Researcher: The target is large ribosomal subunit protein bL12, and the binder is an antibody Fv.

Target sequence: MSAATDQILEQLKSLTLLEASELVKQIEEAFGVSAAAPVGGGMMMMAPGGAAPAAAEPEEEKTEFDVVLEDVPADKKIAILKVVRAITGLGLKEAKDLVESAPKPIKEATNKDDAESIKKQLEEAGAKASVK

Starting Fv: VH: EVQLLESGGRLVQPGGSLTLSCAASGFTFSSYDMSWLRQAPGKGLEWVSGISGSGKFTYYAASVKGRFTISRDNSKNTLYLQMNSLTADDTAVYYCAKLDEYDDDTLEPAYWGQGTLVTVSS VL: DIQMTQSPSTLSASVGDRVNITCRASQSIGNNLAWYQQKPGKAPKFLMYKAKNLYTGVPSRFSGSGSGTEFTLTISSLQPDDFATYYCQHNDDYIFTFGQGTKVEIK

The two are predicted to dock like this:
Amino acid sequence: MSAATDQILEQLKSLTLLEASELVKQIEEAFGVSAAAPVGGGMMMMAPGGAAPAAAEPEEEKTEFDVVLEDVPADKKIAILKVVRAITGLGLKEAKDLVESAPKPIKEATNKDDAESIKKQLEEAGAKASVK
Amino acid sequence: EVQLLESGGRLVQPGGSLTLSCAASGFTFSSYDMSWLRQAPGKGLEWVSGISGSGKFTYYAASVKGRFTISRDNSKNTLYLQMNSLTADDTAVYYCAKLDEYDDDTLEPAYWGQGTLVTVSS
Amino acid sequence: DIQMTQSPSTLSASVGDRVNITCRASQSIGNNLAWYQQKPGKAPKFLMYKAKNLYTGVPSRFSGSGSGTEFTLTISSLQPDDFATYYCQHNDDYIFTFGQGTKVEIK
Repeated sequence: MSAATDQILEQLKSLTLLEASELVKQIEEAFGVSAAAPVGGGMMMMAPGGAAPAAAEPEEEKTEFDVVLEDVPADKKIAILKVVRAITGLGLKEAKDLVESAPKPIKEATNKDDAESIKKQLEEAGAKASVK
Repeated sequence: EVQLLESGGRLVQPGGSLTLSCAASGFTFSSYDMSWLRQAPGKGLEWVSGISGSGKFTYYAASVKGRFTISRDNSKNTLYLQMNSLTADDTAVYYCAKLDEYDDDTLEPAYWGQGTLVTVSS
Repeated sequence: DIQMTQSPSTLSASVGDRVNITCRASQSIGNNLAWYQQKPGKAPKFLMYKAKNLYTGVPSRFSGSGSGTEFTLTISSLQPDDFATYYCQHNDDYIFTFGQGTKVEIK
């Protein structure tokens, strides 16, 4: 631990809660960042009194998504199998077992963009898929 | 050693029904897709029907769709073909085949049984 | 439906001859073509897959060429064991289509 961080810690101990709150705000302004607020959407500032309220959905930002292969039509099995192999990197035997076991998760704990891309690829091959 | 033994071929009258069986050994039966193929006397080879390893997906040639039903019993290592509404055009030697995968993207009937003769005649 | 047409239907040849059998697809099938050998009273025997690849145990005198719509099976030096009927086959989403066959007979 550096001597600089020790000095800052001692100065922080002398602050009131109000002063600490203001310091956090000034740090955000100085560094040009918003804290990514994982804390229940507290970083979304409502504009006071001006606009008709948009239906601002209080969204919890999921960081991890699963893609579920929901349905595989028999006449599309081969096309879907090729997509599943490309997505999962599985050997053909394992991928066949996965496709034949639908509904089945094929990707777990990925980001939203990746999950939606995978869902789209599966649907283009003729499958039914979902992001959860 | 892969072994496929077809049975149940016999003479039947037009409009009749027949069930063929194929006893499989020498491999993990439930892991492999299977097919029935046939060859009319003096004629070429014709694919009839296919089934996935689990039995979940079935496939039929247009000439037999609605009349034939493929099935498997993975606990008995046996493939079946139920044939209904038979006509003279169904007269053939019927082969059971194990499909193997090559180059991770193609399935081929690599192992064939000896065949069983079905004759449809009055 | 993809149709497979073989030529010739029958071919007469002598031991030692170079033999070519042609298979034509009604539309492009890439390289997704297999070859089979069948002797009378016997089940077909798998020879080649993906147009050019020999199956295990097939003699090196067998070779394959072609892509798209036209394919050739070649036997470089015909042996007595090679007198048989040869079939090409294509697989399209579990629909298997065979050519009508080419019978290779002793001259």

Where is the site?

Modeller: It is mostly helical, with hydrophobic I78, L81 and L92 among positively charged K77, K82, R85, K93 and K96. Acidic E100 and loop residues V72, P73, A74 and G91 complete it. Numbering is sequential along each chain, and residues without a heavy-chain or light-chain label are the target's. All structures and binding effects here come from computation, not measurement.

Researcher: What do heavy-chain F57L and D104S do?

Modeller: They are predicted to diminish binding. In the parent, the best design so far, heavy-chain F57 rests against V72, A74, K77 and E100, while heavy-chain D104 forms a salt bridge with R85. The swaps remove a ring and a charge, and the mutant has no reliable pose.

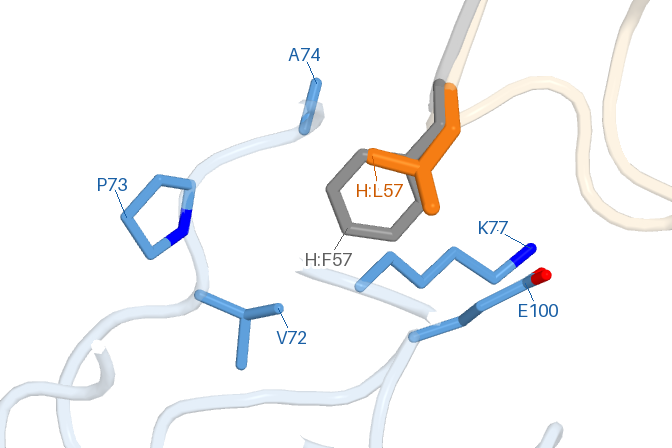
Heavy-chain F57L near V72, A74, K77 and E100, with the old side chain gray, the new one orange and target residues blue. Here and below, any dashes link polar atoms that lie close in one sampled model; the description keeps to bonds found in a majority of the models.

Researcher: And heavy-chain K56I, Y59W and E101V?

Modeller: Predicted binding is about unchanged, so the parent stays. The tryptophan settles against K77 and I78, but the isoleucine loses a hydrogen bond to E100's backbone, and the valine gives up contact with L92. Gains and losses may cancel.

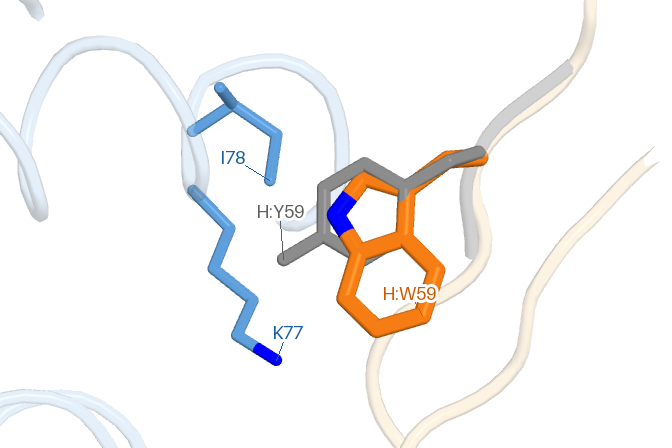
Heavy-chain Y59W beside K77 and I78.

Researcher: What about heavy-chain S54I and Y59H with light-chain Y94W?

Modeller: That mutant is less likely to bind, by the model. Isoleucine lacks the hydroxyl that heavy-chain S54 offers E100, and tryptophan may fit I78 differently from light-chain Y94. Without a dependable pose, both explanations are tentative.

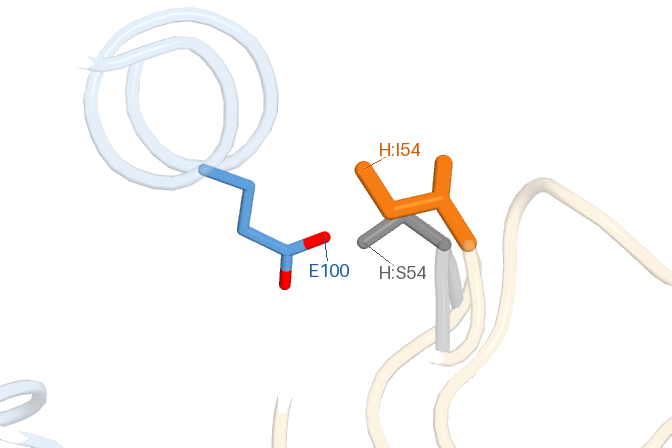
Heavy-chain S54I beside E100.

Researcher: How do heavy-chain D104T and D105G fare?

Modeller: They come out behind in the prediction, with placement uncertain. The first aspartate pairs with R85 and the second grazes it, so removing both charges plausibly weakens this loop's attraction to the arginine.

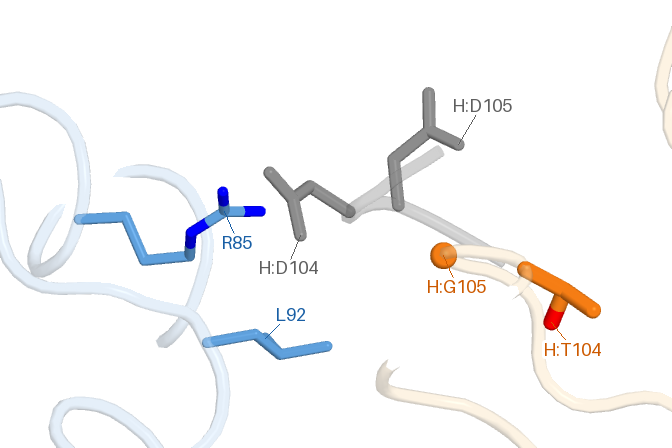
Heavy-chain D104T and D105G near R85 and L92.

Researcher: Take heavy-chain S52R and D104I with light-chain D93T and Y94F.

Modeller: Predicted binding falls, and no clear pose emerges. Isoleucine cannot keep the R85 salt bridge, and a bulky, positive arginine replaces a small serine near K77, where it could crowd or repel the lysine.

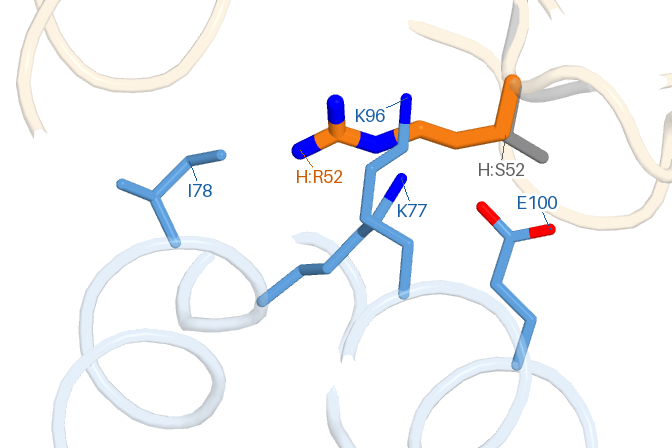
Heavy-chain S52R near K77, I78, K96 and E100.

Researcher: What of heavy-chain D33E, F57K and Y59W?

Modeller: The model makes this mutant less likely to bind and cannot place it reliably. Lengthening heavy-chain D33 may disturb its salt bridges to K77 and K96, while lysine replaces an aromatic contact with positive charge near K77.

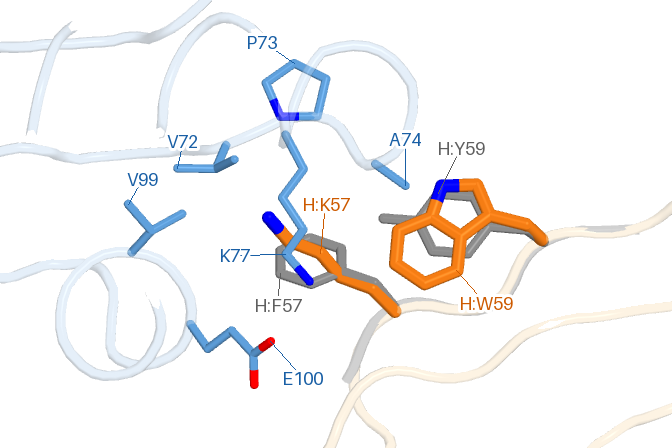
Heavy-chain F57K and Y59W near V72, A74, K77 and E100.

Researcher: And heavy-chain F57R with light-chain Y94N?

Modeller: This pair also falls behind in the prediction. Aromatic rings lying against the V72 to A74 loop and I78 give way to polar groups. Lost packing is a reasonable guess, though the new contacts are unresolved.

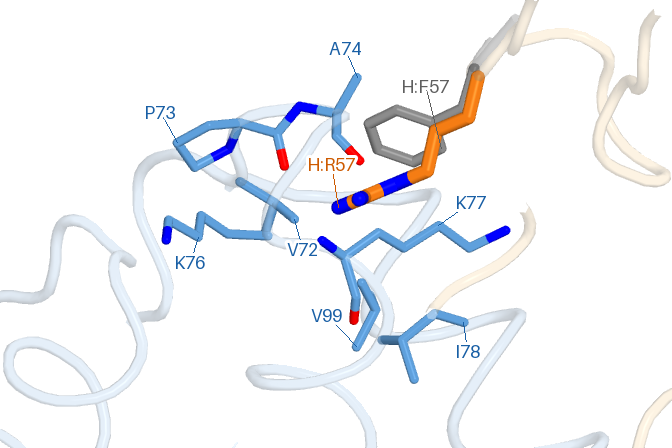
Heavy-chain F57R near V72, P73, A74 and K77.

Researcher: Suppose heavy-chain D33L, S54H and F57G accompany light-chain Y94F.

Modeller: They are expected to diminish binding. The acid pairing with K77 and K96, the hydroxyl bonding to E100 and the ring against V72 all disappear. No trustworthy pose remains, and no single swap can be blamed.

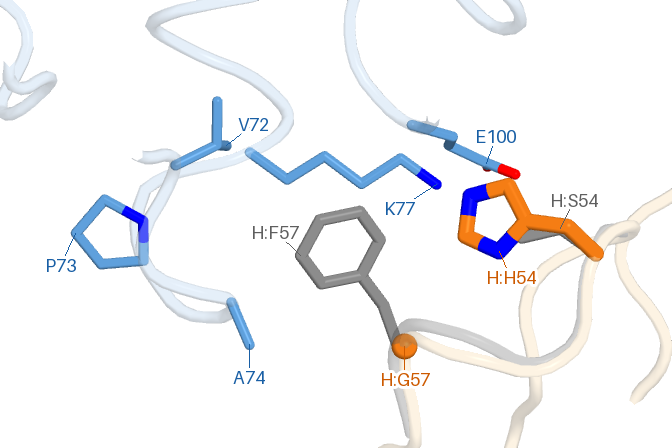
Heavy-chain F57G and S54H near V72, A74, K77 and E100.

Researcher: What about heavy-chain G53Q with light-chain D93Y?

Modeller: This mutant is far more likely to bind, by the model, and becomes the parent. Where the aspartate only grazes I78, the tyrosine lies against I78, L81, K82 and L92 and hydrogen-bonds to R85. A ring with a polar tip suits a hydrophobic patch with a charged rim. Heavy-chain D104 also gains hydrogen bonds to the L92 and K93 backbone. The glutamine merely brushes D97 and E100, although the two swaps' effects cannot be separated.

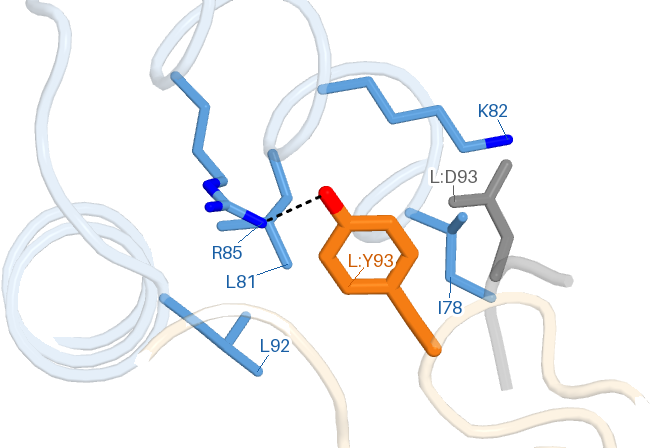
Light-chain D93Y with I78, L81, K82, R85 and L92.

Researcher: How about heavy-chain S31D and E101S with light-chain Y55H and Y94D?

Modeller: They are predicted to boost binding, and all four carry forward. The contacts do not explain it well. Heavy-chain L107 gains contact with L92, but heavy-chain E101S loses the parent's K96 salt bridge, and light-chain Y94D loses a hydrogen bond to K77 and most of its packing. The other two positions make no lasting contact.

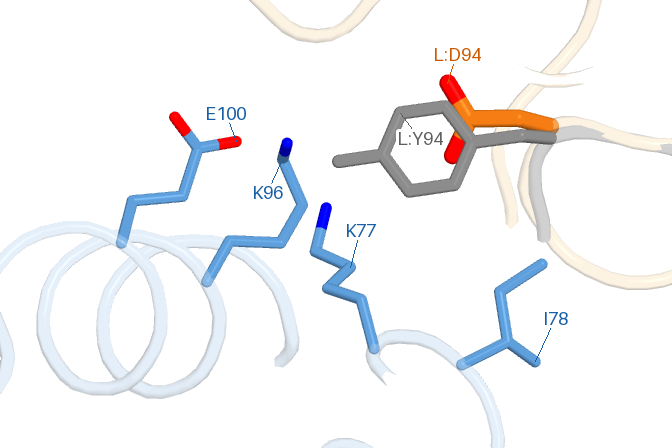
Light-chain Y94D near K77, I78, K96 and E100.

Researcher: And heavy-chain K56M and D104E?

Modeller: That mutant comes out far behind in the prediction, with no settled pose. Heavy-chain K56 only skims the parent's site, whereas heavy-chain D104 fits against G91 and bonds to the L92 and K93 backbone. Glutamate keeps the charge but may be too long for that arrangement.

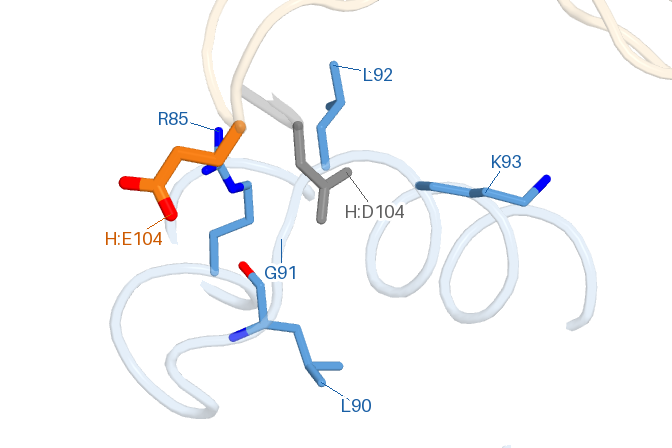
Heavy-chain D104E near R85, G91, L92 and K93.

Researcher: What follows from heavy-chain S54G and D104P with light-chain Y93D?

Modeller: Binding is predicted to diminish. The new aspartate forms salt bridges with K77 and K96 but lacks the tyrosine's contacts with K82, R85 and L92. Proline keeps a backbone bond to L92 while losing the side-chain bonds, and glycine reaches E100 through its backbone. The new contacts apparently fail to compensate.

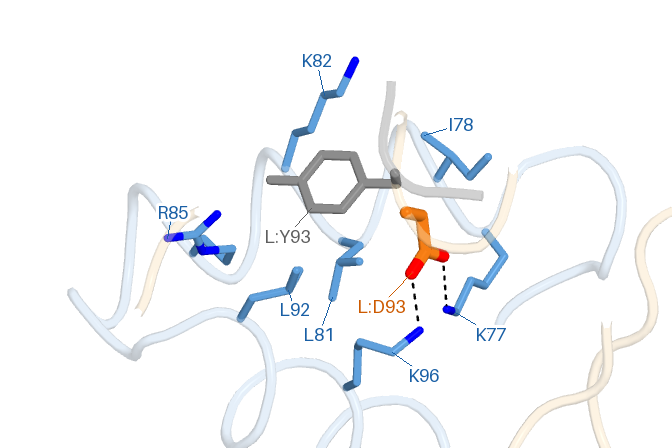
Light-chain Y93D among K77, I78, L81, R85 and K96.

Researcher: Consider heavy-chain Q53S, L99V and E108Q.

Modeller: This mutant comes out ahead in the prediction and is the new parent. The serine gives up the parent's hydrogen bond to D97, heavy-chain S54 loses one to E100, and the other two positions have no steady contact before or after. The contacts leave the gain unexplained.

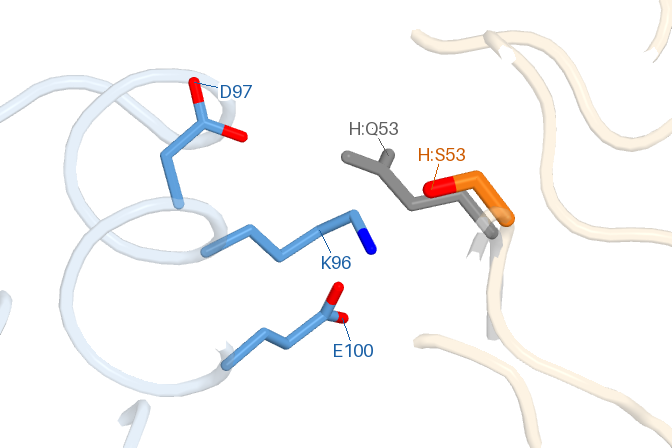
Heavy-chain Q53S near K96, D97 and E100.

Researcher: What do heavy-chain D33F, F57Y, Y59F and D104Y do?

Modeller: They make binding much less likely, by the model, and leave the pose undetermined. The swaps remove the acid paired with K96, the hydroxyl now bonded to K77 and the acid holding the L92 and K93 backbone. Aromatic bulk probably cannot replace those polar links.

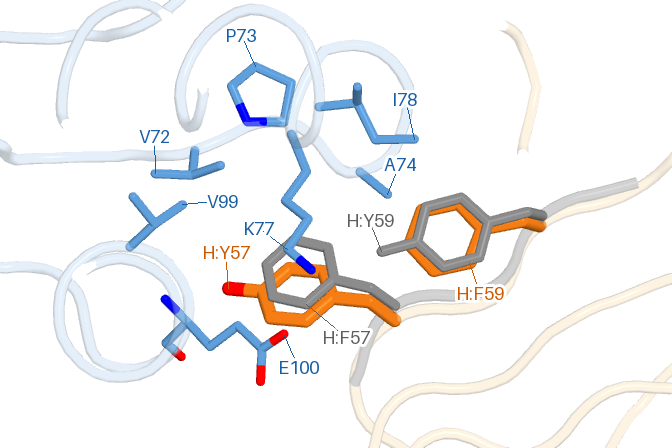
Heavy-chain F57Y and Y59F near V72, K77, I78 and E100.

Researcher: And heavy-chain S53K, D104G and D105E with light-chain Y93L?

Modeller: Predicted binding drops sharply. Leucine still covers I78, L81 and L92 but loses K82 and R85, and glycine retains only backbone bonds. The lysine pairs with D97 yet sits near positive K93, while glutamate preserves a salt bridge to R85. Several costs may add up.

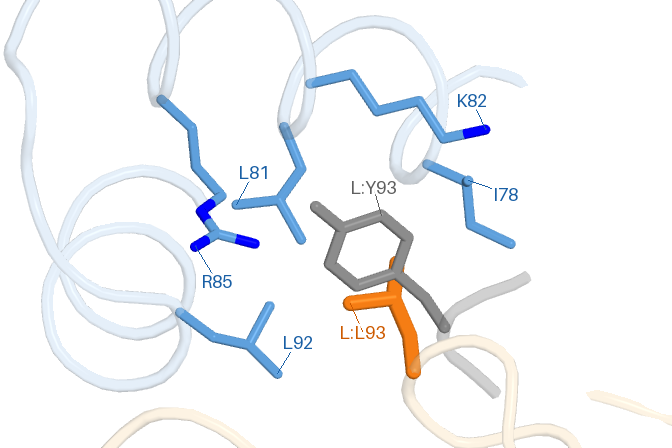
Light-chain Y93L with I78, L81, K82, R85 and L92.

Researcher: How do heavy-chain V99P and D105L fare?

Modeller: They land far behind in the prediction. Leucine loses the aspartate's salt bridge and backbone hydrogen bond to R85, and neighbouring heavy-chain D104 loses some contact with G91 and L92. The proline, like the valine, makes no steady contact but could reshape the loop.

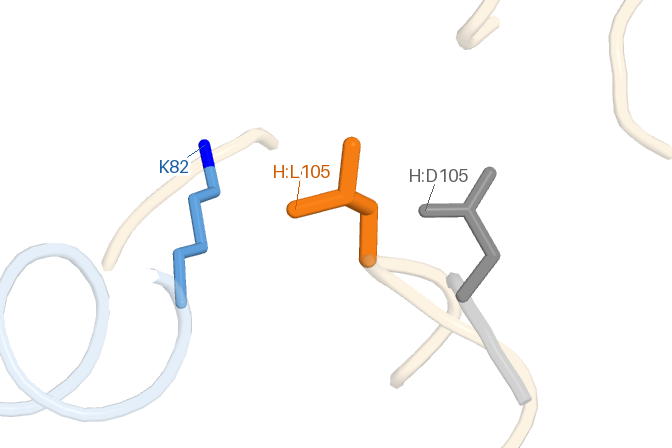
Heavy-chain D105L shown with K82.

Researcher: What about heavy-chain S52D and L107V?

Modeller: They are predicted to diminish binding greatly, with no reliable placement. The aspartate may repel E100, which the serine lightly touches, and the shorter valine may not reach L92 as the leucine does.

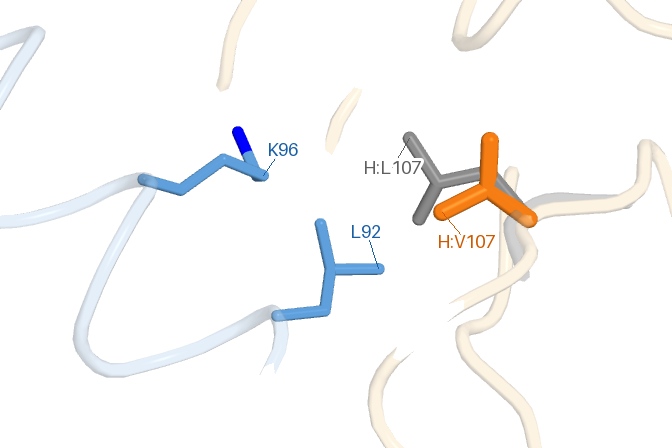
Heavy-chain L107V near L92 and K96.

Researcher: Which design is best overall?

Modeller: The current parent, far ahead of the start in the prediction and with a confidently modelled interface. It carries heavy-chain S31D, G53S, L99V, E101S and E108Q, plus light-chain Y55H, D93Y and Y94D.

Its sequence: VH: EVQLLESGGRLVQPGGSLTLSCAASGFTFSDYDMSWLRQAPGKGLEWVSGISSSGKFTYYAASVKGRFTISRDNSKNTLYLQMNSLTADDTAVYYCAKVDSYDDDTLQPAYWGQGTLVTVSS VL: DIQMTQSPSTLSASVGDRVNITCRASQSIGNNLAWYQQKPGKAPKFLMYKAKNLHTGVPSRFSGSGSGTEFTLTISSLQPDDFATYYCQHNDYDIFTFGQGTKVEIK

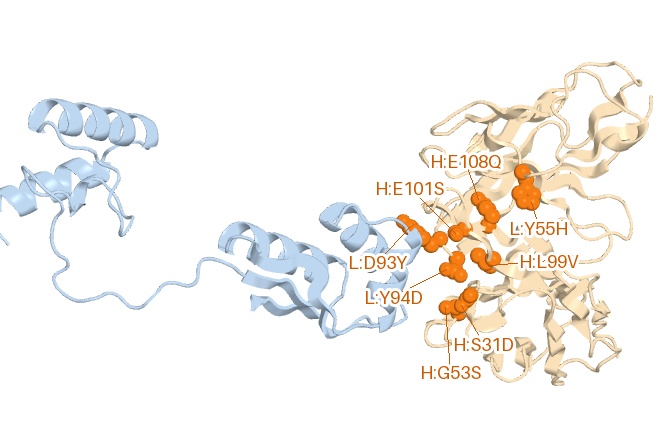
The whole complex, with the target pale blue, the binder pale orange and side chains that differ from the start as orange spheres.

Researcher: What does this target want from a binder?

Modeller: The predictions favor aromatic packing flanked by well-placed acids. Light-chain Y93 covers I78, L81 and L92 while bonding to R85, supported by hydrophobic light-chain I95 on I78 and heavy-chain L107 on L92. Heavy-chain F57 covers V72 and A74, and heavy-chain Y59 offers K77 a hydroxyl. Among the acids, heavy-chain D33 pairs with K96, heavy-chain D105 with R85 and light-chain D92 with K82, while the short heavy-chain D104 holds the L92 and K93 backbone.

Every mutant replacing heavy-chain D33, F57, D104 or D105, or light-chain Y93, falls behind in the prediction, even when the charge is kept. Because swaps always come in groups, no single position is proven essential, but the predictions favor keeping those rings and avoiding longer or uncharged substitutes for those aspartates.